# Nanobody swaps against bacteriophage regulatory protein CI

The target is bacteriophage regulatory protein CI.

Target sequence: MEILHSVEYAPAEARHMFDGRKAENIRIINVRGDSMSGTIEPGDLLFVDISVKSFDGDGIYAFLYDDTAHVKRLQKMKDKLLVISDNKSYAAWDPIEKDEMNRVFVFGKVIGSMPQTYRKHG

Starting nanobody, numbered sequentially rather than by an antibody scheme: QVQLQESGGGLVQPGGSLRLSCAASGFTFSDYDMSWVRQAPGEGREWVSSILSSGGNTYYADSVKGRFTIARDNVKNTLYLLMDSLKSDDTAVYYCARHSFDTFTFSWGQGTQVTVSS

Structure prediction before any mutation:
């Protein structure tokens, strides 16, 4: 596994791409898994707004569930939270019930992604 | 090794104040965003506050806004939480947490108990 520390965020000229969000709040992470394929591919860079610390509407979130990290689509359904893998070969999670919401710790909201192309020649 | 050691907890009356500290070692403290997270008995972990490495920007849960202040001292490698106007609902074990964006993980301290009761 290779972690890319130096790909923290785009240069200052990319700040307008964050749709009014402060650039200081944006962290860039590299996707490793394929559970969101079709939307986010392995190797893509994710732009994560870390000022979002709780569910604030349907969308893709980076979160811990029982200390395990996930990037998934979260959707509110009445008193439940649906956890959706956009790669449909993955089994659906049981919805997170209202009394289980304390097991979810939101790291941030994924506001965008981009393919990253790196060609290794060695 | 990442080490986070919280201190400053204790018993305090409602309306009182307390300052928590977290001594950090084993990593370059100034490179990392840091958080305080608390856990009351029988509850899950609740995010309290975060402070960014890059700009001193701070964020607070609605339940503590206006009462708590997060700060960091990058020379002493210490994270602080200044708690004012404490309420019984603030009773919890308070944890210092380091964010690792590259590995998408948190490193946690051992926690310090804060008890607010009359």
């Amino acid at each position: 596994m290779e972690i890319l520390h130096s790909v923290e965020y785009a240069p200052a000229e990319a700040r307008h791409m964050f749709d009014g969000r402060k650039a200081e709040n944006i962290r860039i992470i590299n996707v490793r898994g394929d559970s969101m394929s079709g939307t986010i591919e392995p190797g893509d860079l994710l732009f994560v707004d870390i000022s979002v610390k709780s569910f604030d509407g349907d969308g893709i979130y980076a979160f811990l569930y029982d200390d395990t990290a996930h990037v998934k689509r979260l959707q509110k359904m009445k008193d439940k939270l649906l956890v959706i893998s956009d790669n449909k070969s993955y089994a659906a999670w049981d919805p997170i019930e209202k009394d289980e919401m304390n097991r979810v710790f939101v790291f941030g909201k994924v506001i965008g992604s981009m393919p990253q192309t790196y060609r290794k020649h060695g | 090794q990442v080490q986070l050691q919280e201190s400053g907890g204790g018993l305090v009356q409602p309306g009182g104040s307390l300052r928590l500290s977290c001594a950090a070692s084993g990593f370059t403290f100034s490179d990392y965003d840091m958080s305080w997270v608390r856990q009351a008995p029988g509850e899950g972990r609740e995010w309290v506050s975060s402070i960014l490495s890059s700009g001193g920007n701070t964020y607070y849960a609605d339940s503590v806004k206006g009462r708590f202040t997060i700060a960091r001292d990058n020379v002493k490698n210490t994270l602080y939480l200044l708690m004012d106007s404490l309420k019984s609902d603030d009773t919890a074990v308070y944890y210092c947490a380091r964010h690792s964006f590259d590995t998408f993980t948190f490193s946690w301290g051992q926690g310090t108990q804060v008890t607010v009761s009359s």

All structures and binding effects described here are computed, not measured.

## Trial 1: N57D

The nanobody's N57, in CDR2, only grazes target E24 and N25. Swapping it for aspartate is predicted to diminish binding, so the starting design remains the current lead. The variant has no reliable pose, though repulsion from E24 is a plausible cause.

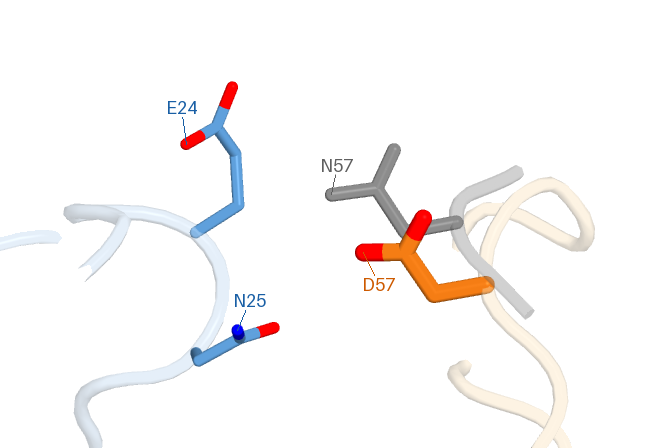
N57D beside target E24 and N25, with the old side chain gray, the new one orange and target residues blue. Throughout, dashed lines are the polar contacts of just the one model drawn; the text follows the consensus of the predictions, so the two can differ.

## Trial 2: G55N, D102S, F104L

G55 in CDR2 has no steady partner. In CDR3, D102 rests against target H5, and F104 against target I29, A62, A69, H70, V71 and F107. The calculation disfavors the three swaps, and they are dropped. Without a dependable pose, the loss cannot be traced to any contact.

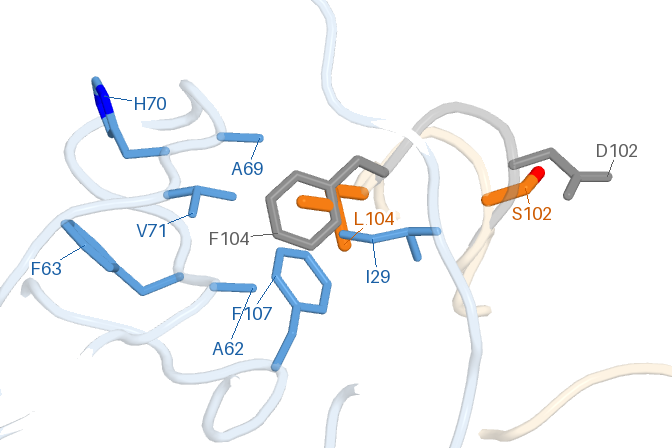
F104L and D102S, with target residues including I29, A62, A69 and F107.

## Trial 3: H99E

H99 in CDR3 lies against target F107. With glutamate here, computed binding goes up, and this variant becomes the current lead. E99 forms a salt bridge with target K53, which probably outweighs losing both the histidine's packing and binder F104's contact with target V71.

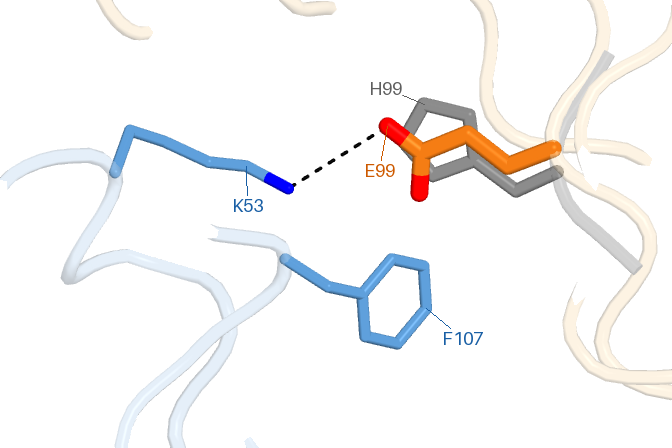
H99E with target K53 and F107.

## Trial 4: D33G, L52Y, T103S

D33 in CDR1 makes a salt bridge with target R27, L52 in CDR2 touches target E24 and I50, and T103 in CDR3 has no lasting contact. This set is predicted to be severely damaging and is discarded. No trustworthy pose emerges, but glycine cannot pair with R27, and tyrosine may crowd the leucine's site.

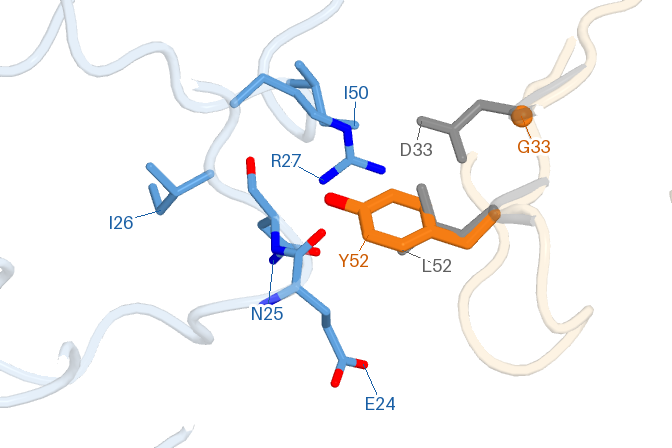
L52Y and D33G laid onto the earlier design's pose, with target E24, R27 and I50.

## Trial 5: F101I

In the current lead, CDR3's F101 holds no steady contact. Isoleucine leaves computed binding about the same, so phenylalanine stays. I101 does reach target R27 and F107, but these contacts bring no evident gain.

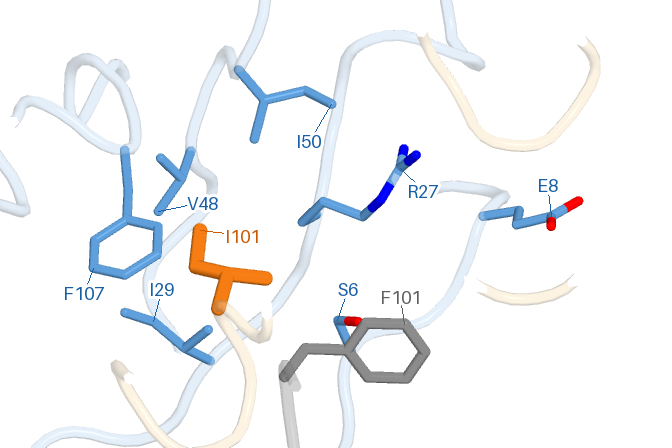
F101I with target residues including R27, I29, I50 and F107.

## Trial 6: D33T, L52D, E99Q

Binder D33 and E99 pair with target R27 and K53 respectively, while binder L52 meets target E24 and I50. Computed binding goes down sharply, and the current lead stands. The pose is uncertain. Likely costs are removing both salt bridges and placing an acid near E24 and nonpolar I50.

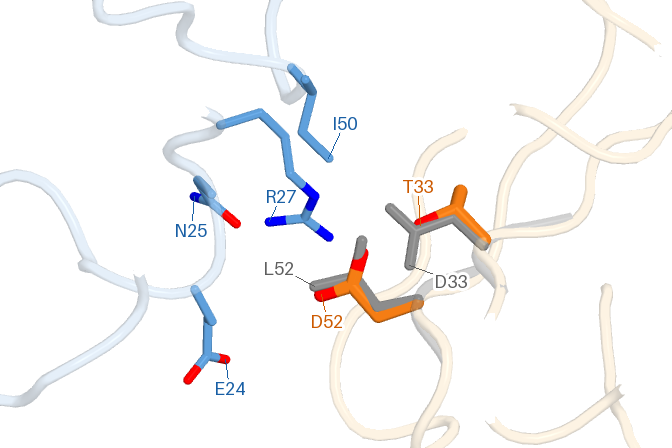
L52D and D33T laid onto the earlier design's pose, with target E24, N25, R27 and I50.

## Trial 7: D102S, F104L, F106L

Within CDR3, D102 brushes target L4, H5 and S6; F104 contacts target I3, A62, A69 and F107; and F106 contacts target F105 and F107. Together the swaps are predicted to boost binding, and all are kept.

S102 now meets target I3, L104 retains target A69 and F107, and L106 adds target L64. Binder E99 also gains target F105. Leucines may fit this nonpolar surface better than rigid rings, although no swap can be credited alone.

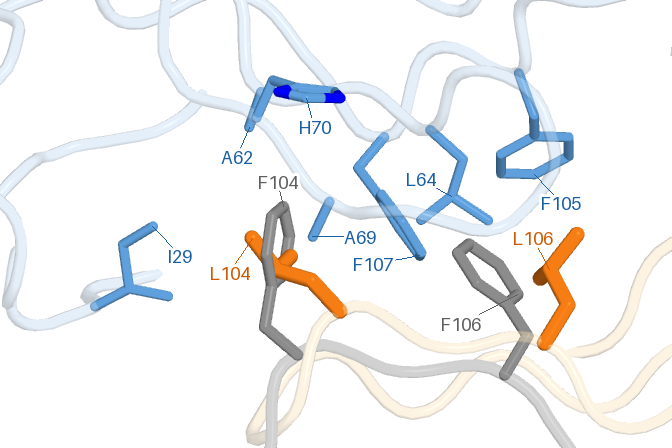
F104L and F106L with target residues including L64, A69, F105 and F107.

## Trial 8: G55N, N57D, T105S

Binder G55 still lacks a partner, N57 now hydrogen-bonds to target E24 and N25, and CDR3's T105 skims target F107. The calculation favors this combination, which becomes the current lead.

N55 hydrogen-bonds to target E24, D57 lightly touches target K22, and S105 still skims F107. Binder L104 regains target A62. N57D is disfavored alone in trial 1, so context seems to matter: perhaps the acid is acceptable once N55 takes over the bond to E24.

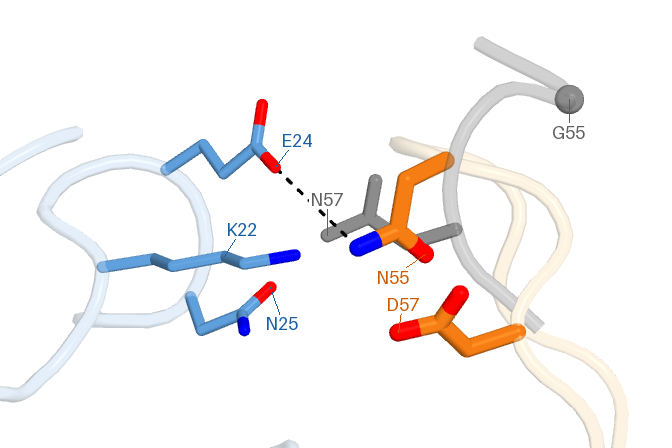
N57D and G55N with target K22, E24 and N25.

## Trial 9: S100D

S100 in CDR3 makes only glancing contact with target F107. Aspartate is predicted to be tolerated without benefit and is not adopted. D100 finds no steady partner, which may explain why its charge matters little.

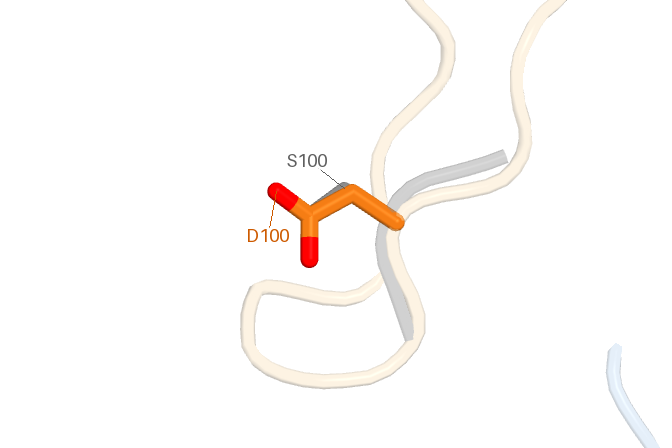
S100D, with no target residue close enough to draw.

## Trial 10: S54R, E99N, S102D

CDR2's S54 grazes target Y9, E24 and R27. Binder E99 pairs with target K53 and touches target F105, while S102 brushes target I3, H5 and V7. By the model, the variant is less likely to bind, and it is set aside.

R54 has no stable contact, N99 only grazes K53 and F105, and D102 just reaches H5. Binder N55 gains a hydrogen bond to target N25, while L104 loses target A62. The missing salt bridge is a likely contributor.

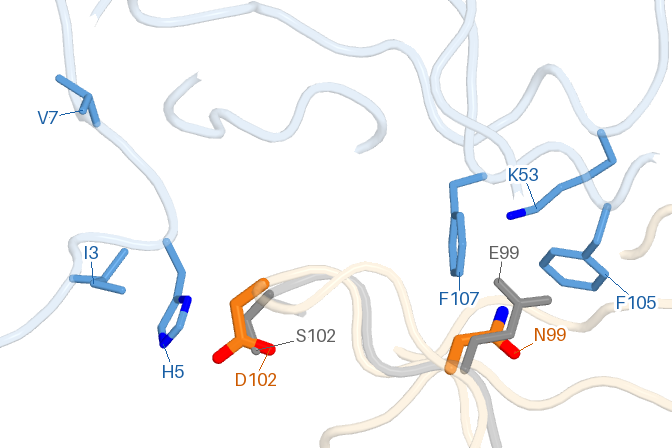
E99N and S102D with target residues including H5, K53 and F105.

## Trial 11: S54R, D57R, F101I

Binder S54 lightly touches target Y9, E24 and R27, as D57 does target K22. F101 now nestles among target V7, R27, I29, V48, I50 and F107. Computed binding is essentially unchanged, so the current lead stays.

R54 rests on target Y9, I101 contacts target R27 and V48, and R57 brings positive charge near K22. That repulsion might cancel gains elsewhere.

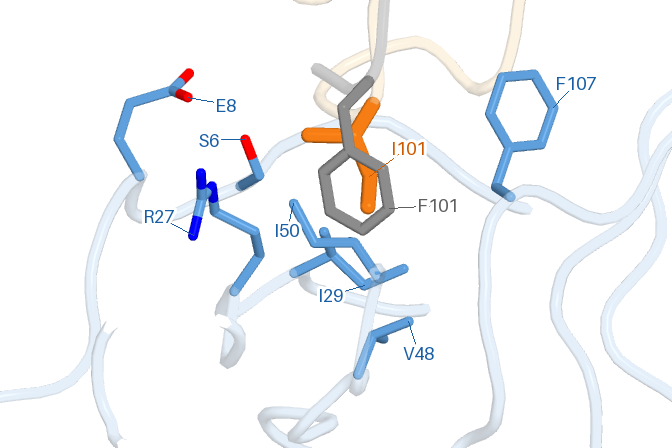
F101I with target residues including R27, V48, I50 and F107.

## Trial 12: E99K, F101I, S102D

These swaps alter binder E99, paired with target K53; F101, in the patch around target I50; and S102, loosely beside target H5. The calculation strongly disfavors them, and none is kept. The model cannot place the variant confidently, but lysine facing K53 would plausibly turn attraction into repulsion.

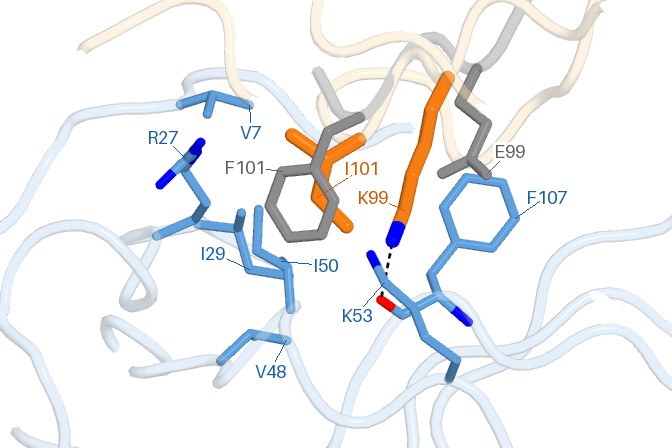
F101I and E99K with target residues including R27, I50, K53 and F107.

## Trial 13: S50F, L104M, L106A

CDR2's S50 scarcely reaches target K53. Binder L104 contacts target I3, A62, A69 and F107, and L106 covers target L64, F105 and F107. The set is predicted to diminish binding and is dropped.

F50 meets target I50 and K53, and M104 keeps all its partners but I3, yet A106 only grazes L64 and F107. Binder S35, V37 and W47 also lose target F105. Thinner nonpolar packing probably outweighs the new contacts from binder D33, R45 and W108 to target R27, N102 and F105, respectively.

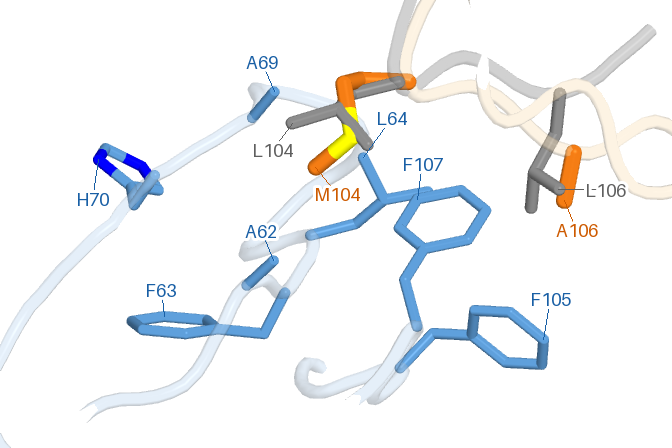
L104M and L106A with target residues including A62, L64, F105 and F107.

## Trial 14: S100W, F101T, L104S

Binder S100 sits at the edge of target F107, while F101 and L104 cover that ring and the surfaces around target I50 and A69. Computed binding falls steeply, leaving the current lead in place. There is no convincing pose. Small polar side chains probably cover this surface poorly, and tryptophan may add crowding.

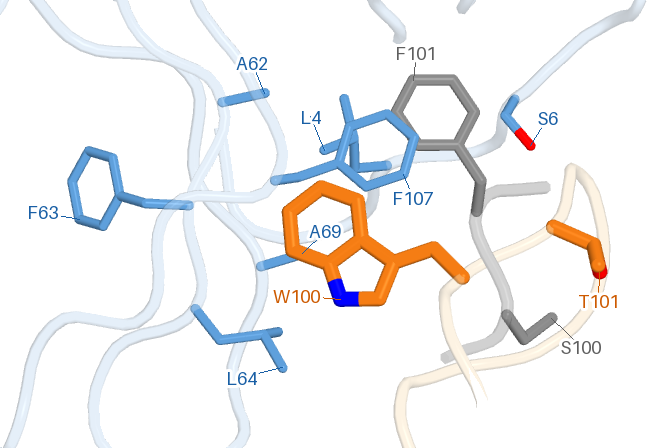
F101T and S100W with target residues including A62, L64, A69 and F107.

## Trial 15: F101Q

Binder F101 touches target V7, R27, I29, V48, I50 and F107. Glutamine is predicted to be damaging and is not retained. Q101 keeps only I50, suggesting that a polar amide suits this largely hydrophobic patch poorly.

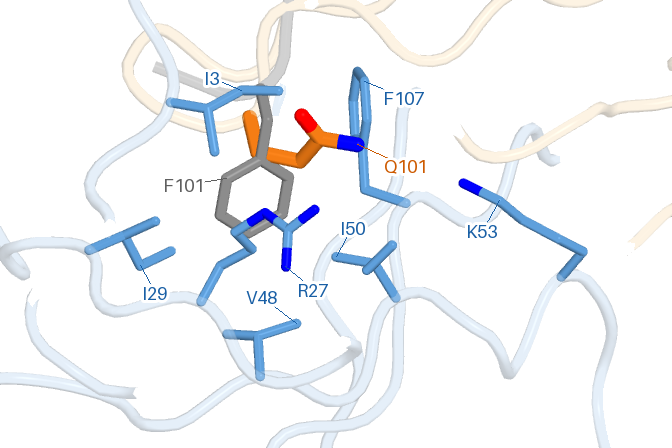
F101Q with target residues including R27, I29, I50 and F107.

## Trial 16: F101I

Binder F101 starts from the same contacts with target V7, R27, I29, V48, I50 and F107. Isoleucine is predicted to be advantageous and is carried forward. I101 keeps R27, I50 and F107 and, unlike glutamine, remains nonpolar. The contacts alone do not explain the gain. Since this swap is neutral in trial 5, the intervening swaps may have changed how the loop sits.

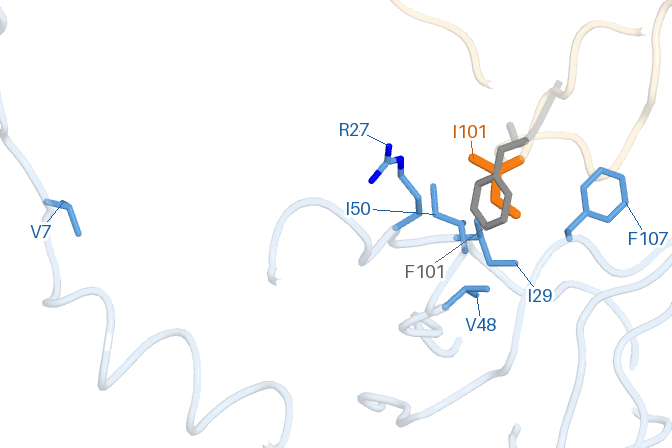
F101I with target V7, R27, I29, V48, I50 and F107.

## What the target wants from a binder

The best design carries G55N, N57D, H99E, F101I, D102S, F104L, T105S and F106L. By the model it is far more likely to bind than the start, with moderate confidence in the interface.

Final sequence: QVQLQESGGGLVQPGGSLRLSCAASGFTFSDYDMSWVRQAPGEGREWVSSILSSNGDTYYADSVKGRFTIARDNVKNTLYLLMDSLKSDDTAVYYCARESISTLSLSWGQGTQVTVSS

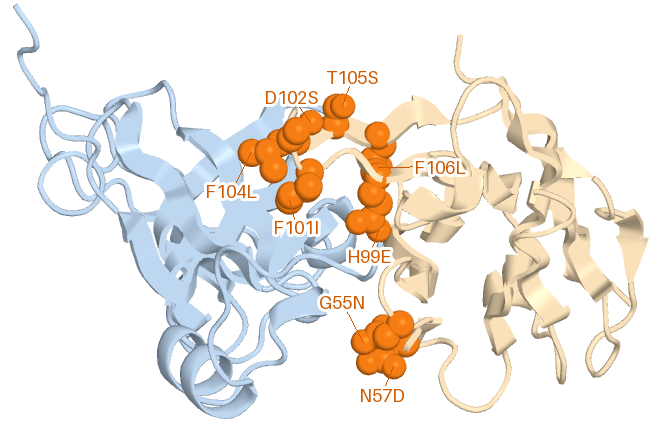
The whole final complex, with the target pale blue, the binder pale orange and side chains that differ from the start as orange spheres.

The predictions favor branched, nonpolar side chains at binder positions 101, 104 and 106, surrounding target F107 and reaching target I50, A69 and L64. Binder S35 and framework V37 and W47 help cover target F105, while binder L52 rests on target I50.

Around this core, they favor complementary polar groups. The clearest case is binder E99 opposite target K53, a gain seen in isolation. Binder N55 and D57, facing target E24 and K22, are favored only as part of a group. Framework R45 pairs with target D67 but is never varied.

The predictions argue against polar residues at binder position 101. They also disfavor combinations that remove the acid at 99, replace D33 and L52 together, or shrink 104 to serine or 106 to alanine.